# A nanobody against a NifU-like protein

A phenylalanine on a helix near the target's N-terminus marks this site, and side chains from the starting nanobody's CDR1 and CDR2 gather around it. The target is a NifU-like protein from Coxiellaceae, possibly a single domain of it.

Target sequence: MNYSKEVLDCFFSVRHSGVLMREHSQIKRGEIGTRDQGYVCKLHVRYELDEIKEAKFQAYGSVLAISACEYVCRWLENKTFKDAKKLTAIHICEKLNLSACETYVALIIERLCKKTLKD

Starting nanobody: EVQLVESGGGLVQAGGSLRLSCAASGSISEIFLMRWYRQAPGKQRELVASIISGGETLYVDSVKGRFTISRDNAENTLYLQMNSLKPEDTAVYYCWDKRFSDNGKDYWGQGTQVTVSS

Structure prediction before any mutation:
């Protein structure tokens, strides 16, 4: 399988993996998938007022899932919730230069972000 | 504390084979990404191969077809099978992993020397 260089850049330079465990900090968390389904993706955001200050992910399953989560964490930092909620699967597909058979991961990660950011 | 311990390095003639091992401590459920890196004298450390928790592998072009990364989940051990070795493969080889619960921290082994003679 030939991944785009944008996918490989995120995969080889993962720096947002982990969890957010700050006590008394405002943190939102979301999760999608199960190990039985072959993937699990979790997203953690720490915010102050309405601005995302730190984003972390945990991912199991595929190169694409890890890369998409890493990209999304990079993109979310320093966004307001209003702007972060504008993230779409189309945005993810374009930024990672995903092929047609790879677009399913963008839909999964868009849904993860919407679950994590909901009030 | 997490420990990664490499073994299996040594001196081999060009065209030969070696199998590197990396024994990983800690909870296997926390490891989602493992890699081999190498560093030749005077050069920067470079990626060789990756394996993710779901089993997919990726290789740099210079080792594709010659090296195989694998993982034994029951033994919590990462392997690198190196075939058709060339003098340019001479390096210290390092095991590396990334875990879910450690806030982005990388774990490195101490390295094992591989020397390929002409």

All structures and binding changes here come from computer prediction, not laboratory measurement. Numbering runs sequentially along each chain rather than following an antibody scheme. The phenylalanine is target F11. Each step mutates the working design, the best nanobody so far, and is compared with it.

## Around the target's loops

What does N103M do in CDR3, where the asparagine only grazes target G18 and V19? Predicted affinity is lower, and the model cannot place the variant reliably. Such faint contacts explain little, though methionine may be too greasy for this edge position.

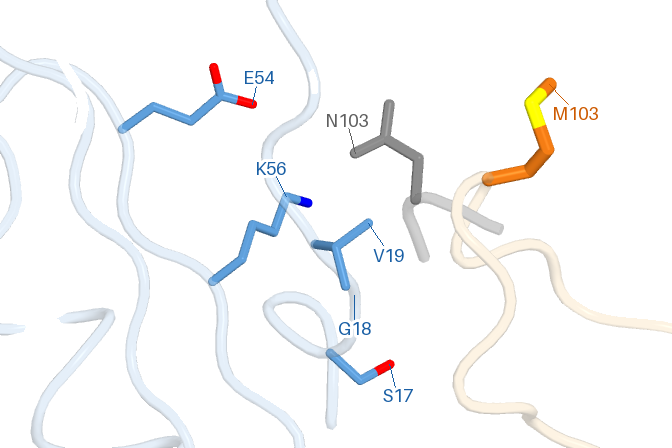
N103M near target G18, V19 and E54, with the old side chain gray, the new one orange and target residues blue. In every panel, a dashed line is a polar contact in that particular model; the description keeps to bonds found in a majority of the models.

How do R35T and G54D fare together? Binder R35 hydrogen-bonds to the backbone of target F11 and F12 and rests against F12, while binder G54 skims target Y60 and G61. Predicted binding is much weaker, with no dependable pose. Threonine is probably too short to replace the arginine's bonds, but the aspartate may also contribute.

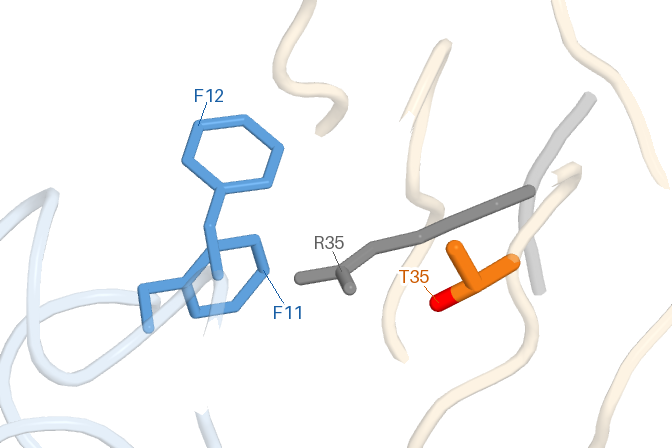
R35T beside target F11 and F12.

What follows from G54N, K98A and S101H? Binder G54 skims target Y60 and G61, K98 lies against target S17, and S101 brushes target V19. The variant outperforms by a wide margin in silico and becomes the working design.

In a shifted pose, binder N54 and H101 hydrogen-bond to the backbones of target G61 and R15, respectively, and the backbone of A98 bonds to target S17. Binder F32 also reaches target F57 and Q58. Polar side chains plausibly suit these exposed loop backbones, although no one mutation can take the credit.

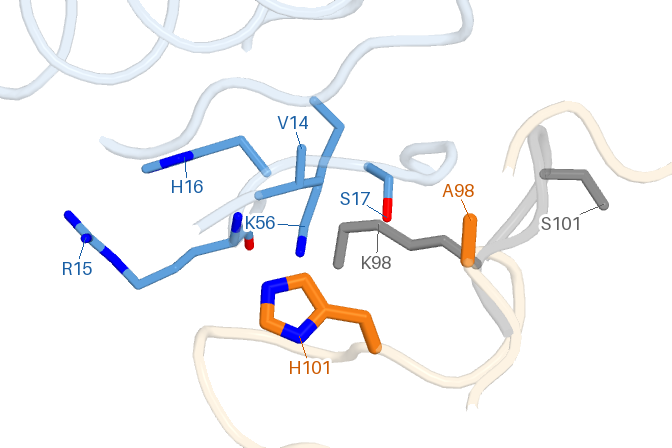
S101H and K98A near target R15, H16 and S17.

## The helical patch and the neighboring strand

What happens with E30W, I52F and H101V? Binder E30 bonds through its backbone to target Y60, I52 nestles among target F11, S62, V63 and I66, and H101 bonds to target R15. Predicted affinity is far lower, and no convincing complex emerges. Phenylalanine may crowd the space at 52, and valine cannot make histidine's side-chain hydrogen bond, but the effects are inseparable.

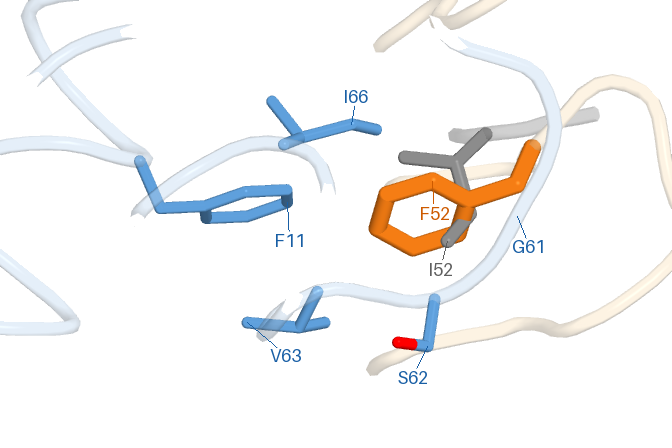
I52F among target F11, S62, V63 and I66.

What about S53V, A98P and D102R? Binder S53 grazes target Y60 and G61, A98 bonds through its backbone to target S17, and D102 sits near the like-charged target E54. The combination underperforms badly in silico, leaving the pose uncertain. Proline lacks an amide hydrogen and restricts the backbone, which could outweigh any relief of charge repulsion.

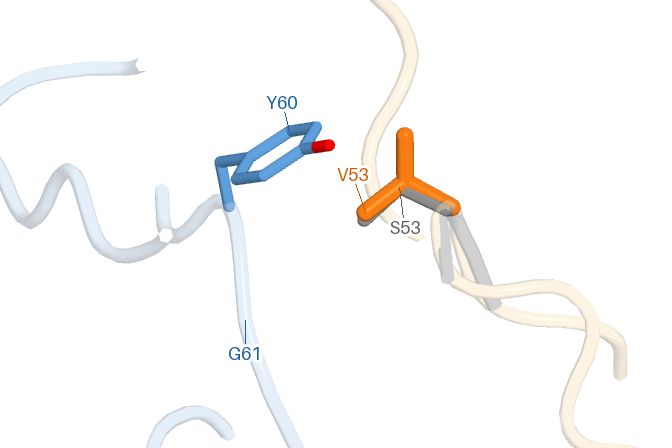
S53V next to target Y60 and G61.

How does the nanobody respond to E30I, F32L and G104N? Binder E30 bonds to target Y60, F32 spreads over target S17, F57 through Y60 and I66, and G104 brushes target R15. Predicted binding is far weaker, with no trustworthy placement. Leucine may cover this broad surface less well than an aromatic ring, though either accompanying mutation could matter too.

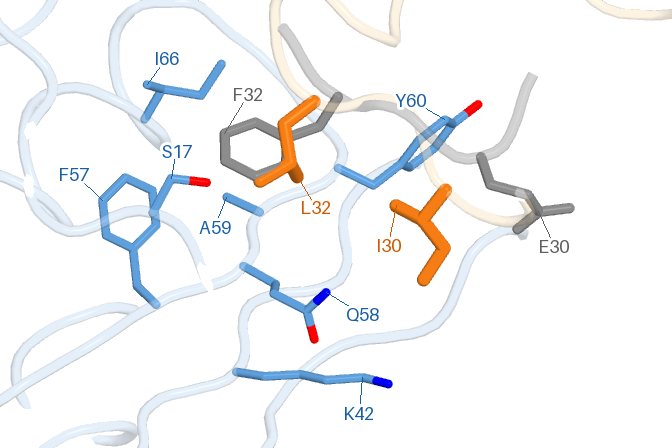
F32L and E30I near target F57, Q58, A59 and Y60.

What do two tyrosines, E56Y and H101Y, bring? Binder E56 hydrogen-bonds to target Y3, and H101 to the backbone of target R15. Predicted affinity is much lower, and the model finds no reliable arrangement. Tyrosine can hydrogen-bond, but its longer reach may not fit either site.

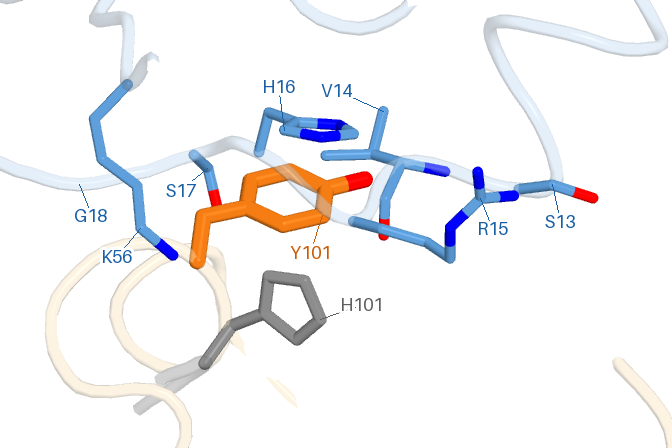
H101Y near target V14, R15, H16 and S17.

What is the effect of S53G with L58V? Binder S53 lightly touches target Y60 and G61, while L58 lies against target Y3, F11 and F12. The pair underperforms in silico. Binder V58 keeps the phenylalanines but misses Y3, G53 only grazes Y60, and E30 loses its bond to Y60. Shorter reach at 58 or a looser CDR2 could be responsible.

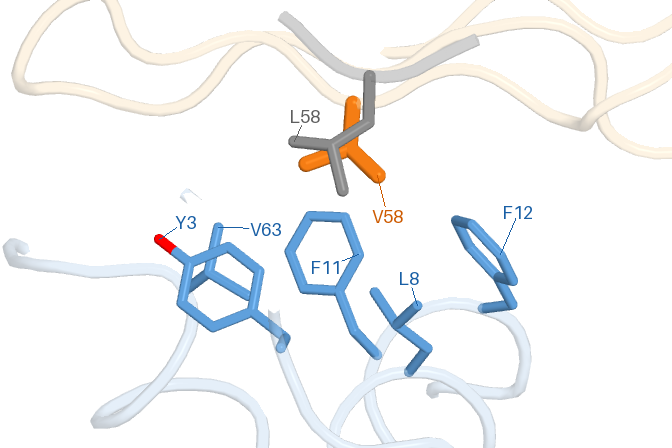
L58V beside target Y3, F11, F12 and V63.

How do F32Y, R35K and S50T compare with the residues they replace? Binder F32 covers the target strand around A59, R35 bonds to the backbone of target F11 and F12, and S50 touches F11. Predicted binding is much weaker, and no credible pose results. Each mutation is conservative, but an added hydroxyl, a lost guanidinium or an extra methyl could each upset a close fit.

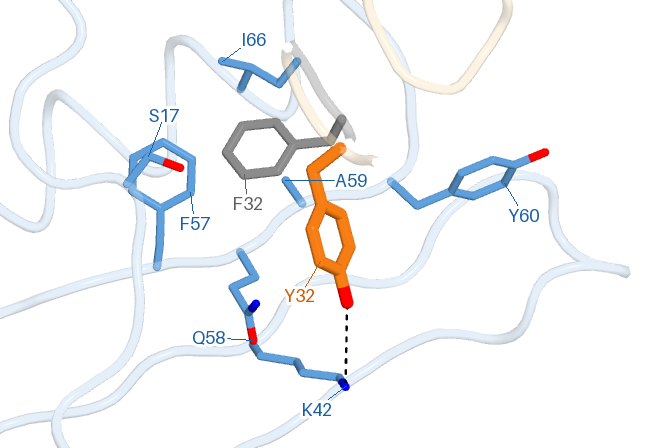
F32Y near target S17, Q58, A59, Y60 and I66.

What comes of L33I and S50A, where both original residues touch target F11 and L33 also meets target V14? Predicted affinity is far lower, without a dependable complex. Packing around F11 may be sensitive to where a side chain branches, or to the loss of the serine hydroxyl.

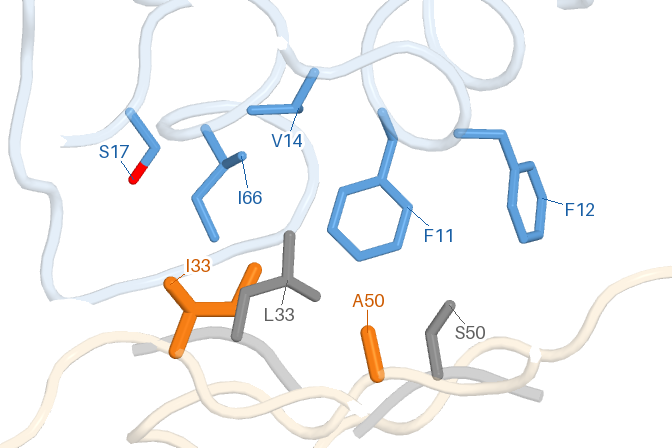
L33I and S50A around target F11, F12 and V14.

What changes with E56F and H101D, which replace the binder's hydrogen-bond partners for target Y3 and R15? The variant underperforms heavily in silico.

The pose shifts, with binder F56 against target Y3 and V63 and the backbone of D101 bonded to target Q58. Binder R99 and F100 gain contacts on the target's strands, but F32 leaves target S17 and Y60. The new contacts apparently do not repay the lost hydrogen bonds and packing.

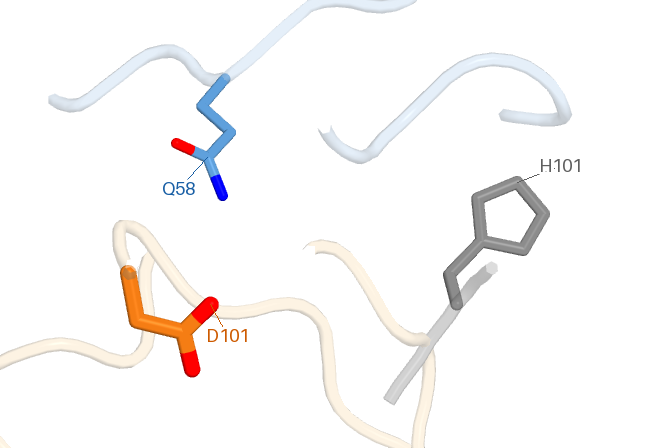
H101D beside target Q58.

What does I52V do alone, trimming a methyl group from the residue among target F11, S62, V63 and I66? Predicted binding is stronger, and this becomes the working design.

Valine keeps these neighbors except V63. Binder S53 now rests on target Y60, while N54 and E56 gain hydrogen bonds to the backbones of target G61 and V63, respectively. Binder F32 and A98 loosen from target S17. The smaller side chain probably lets CDR2 settle closer, consistent with the poor showing of the variant containing I52F.

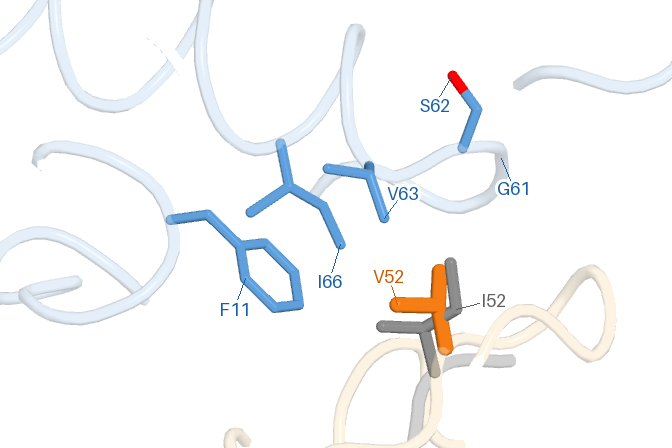
I52V among target F11, G61, S62, V63 and I66.

## The CDR loops around Q58 to G61

How do A98S and H101S fare, now that both original residues merely brush target S17? Predicted affinity is lower. The serines touch S17 just as faintly, so the contacts do not account for the difference.

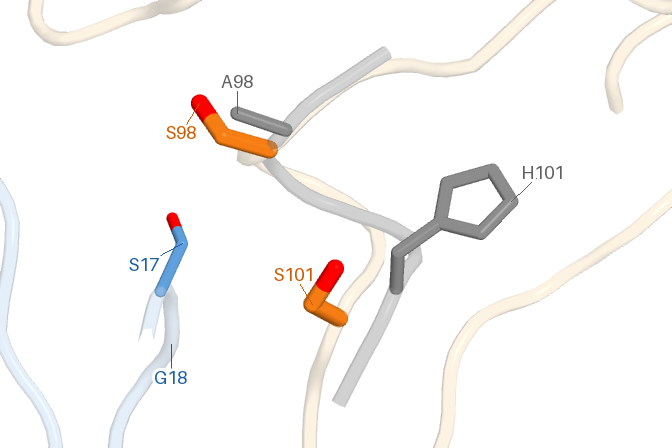
H101S and A98S near target S17 and G18.

What happens with I31P and N103D? Binder I31 has no lasting target contact, and N103 grazes target E54. The pair outperforms in silico and is carried forward as the working design.

Binder P31 makes no lasting contact either, and D103 only skims target V19. However, the backbone of binder R99 now bonds to target Q58, and F100 gains target V40 and Q58. The benefit seems indirect, perhaps from a stiffer CDR1 or a repositioned CDR3.

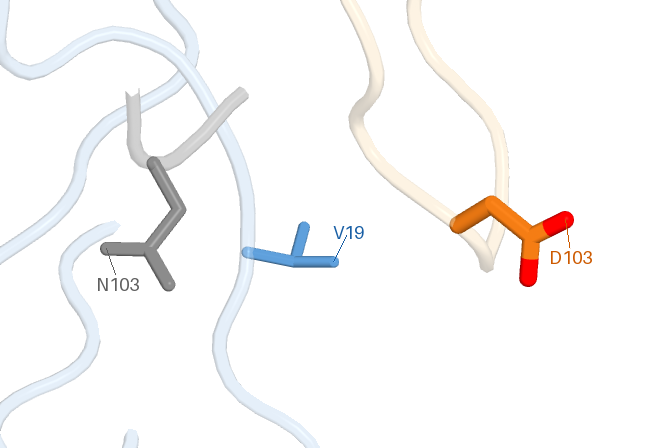
N103D near target V19.

What does D102R do by itself, when the aspartate just brushes target V19? Predicted binding is weaker. The arginine finds no steady partner, binder R99 loses its bond to target Q58, and F100 leaves target V40 and Q58. Contacts with target S17 return, but binder D103 approaches the like-charged target E54. The charge reversal probably rearranges CDR3.

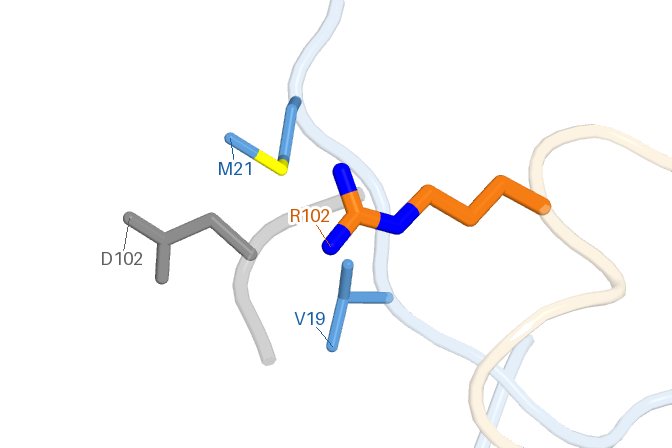
D102R near target V19 and M21.

And S53G alone, given that the serine now rests on target Y60 and bonds to the backbone of target G61? Predicted affinity is lower. Glycine bonds to both through its backbone but has no side chain to lay against Y60, and binder R99 and F100 lose their recent gains. Serine may help steady the loop, which could also explain the earlier result for S53G with L58V.

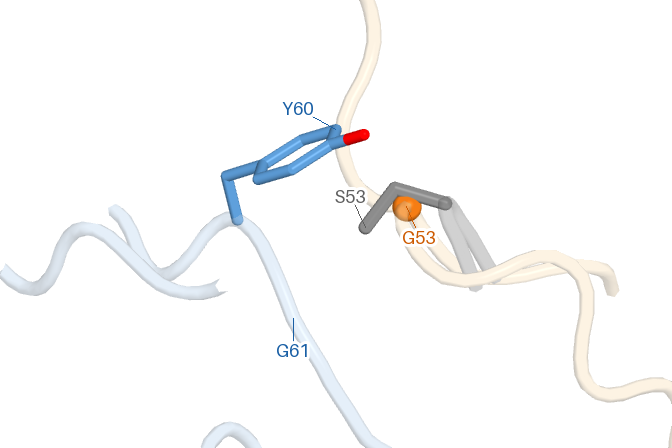
S53G beside target Y60 and G61.

What is the net effect of I28T, L58V and D102R? Binder I28 has no steady target contact, L58 touches target Y3, F11, F12 and V63, and D102 skims target V19. Predicted binding is about the same, so the working design stays.

Binder T28 and R102 make no lasting contact, and V58 keeps only F11 and F12. Binder E30 regains target Y60, while R99 loses target Q58. Since D102R alone underperforms in silico, the other mutations may offset it, though the contacts do not show how.

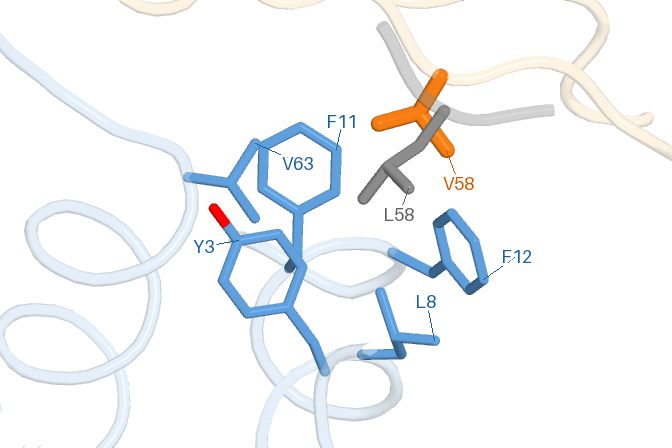
L58V beside target Y3, F11, F12 and V63.

What results from F32H, F100L and G104A? Binder F32 and F100 both cover target Q58, A59 and Y60, F100 also reaches target V40 and K42, and G104 grazes target S17 through V19 and Q58. Predicted affinity is much lower.

Binder H32 only brushes target A59, L100 and A104 have no steady contacts, and N54 leaves target G61 and S62. Losing both phenyl rings probably uncovers the strands, although the alanine may contribute.

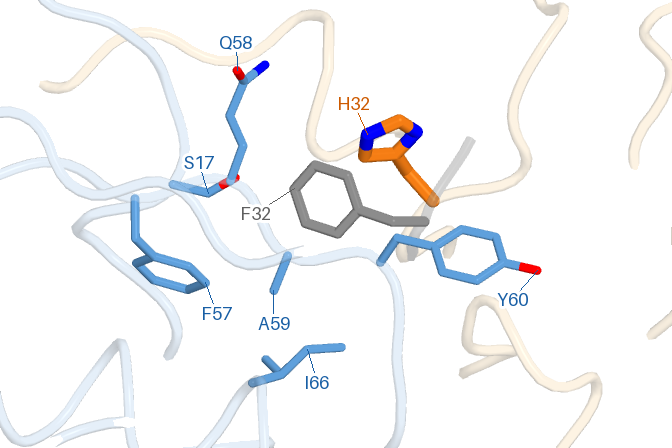
F32H near target Q58, A59 and Y60.

## What this target wants from a binder

The best design carries I31P, I52V, G54N, K98A, S101H and N103D. It far outperforms the start in silico, and its interface is predicted with confidence.

Final nanobody: EVQLVESGGGLVQAGGSLRLSCAASGSISEPFLMRWYRQAPGKQRELVASIVSNGETLYVDSVKGRFTISRDNAENTLYLQMNSLKPEDTAVYYCWDARFHDDGKDYWGQGTQVTVSS

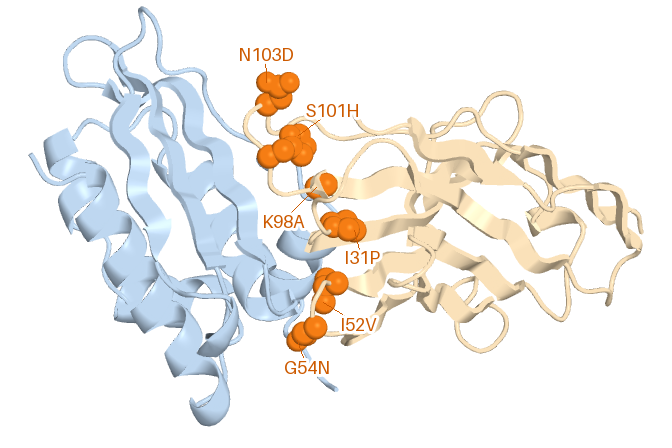
The final complex, with the target pale blue, the binder pale orange and side chains that differ from the start shown as orange spheres.

On the helical patch around target F11, F12, V63 and I66, the predictions favor close packing by binder L33, L47, S50, V52 and L58, with R35 reaching the F11 backbone. Valine is preferred to isoleucine at 52, while the need for leucine at 58 is less certain.

Across target Q58 to Y60, they favor phenylalanines at binder 32 and 100. Along the rim they favor polar partners: binder S53 and N54 for target G61, and E56 for target Y3 and the V63 backbone. The final model adds a bond from the binder R99 backbone to target Q58, one from binder D106 to target S17, and a salt bridge from binder E30 to target R35.

The predictions disfavor glycine at binder 53, and methionine at 103 or arginine at 102 as lone mutations. On weaker evidence, since these come in combinations, they also argue against bulk at 52, aromatic rings at 56, and replacing binder F32, L33, R35, S50, F100 or H101.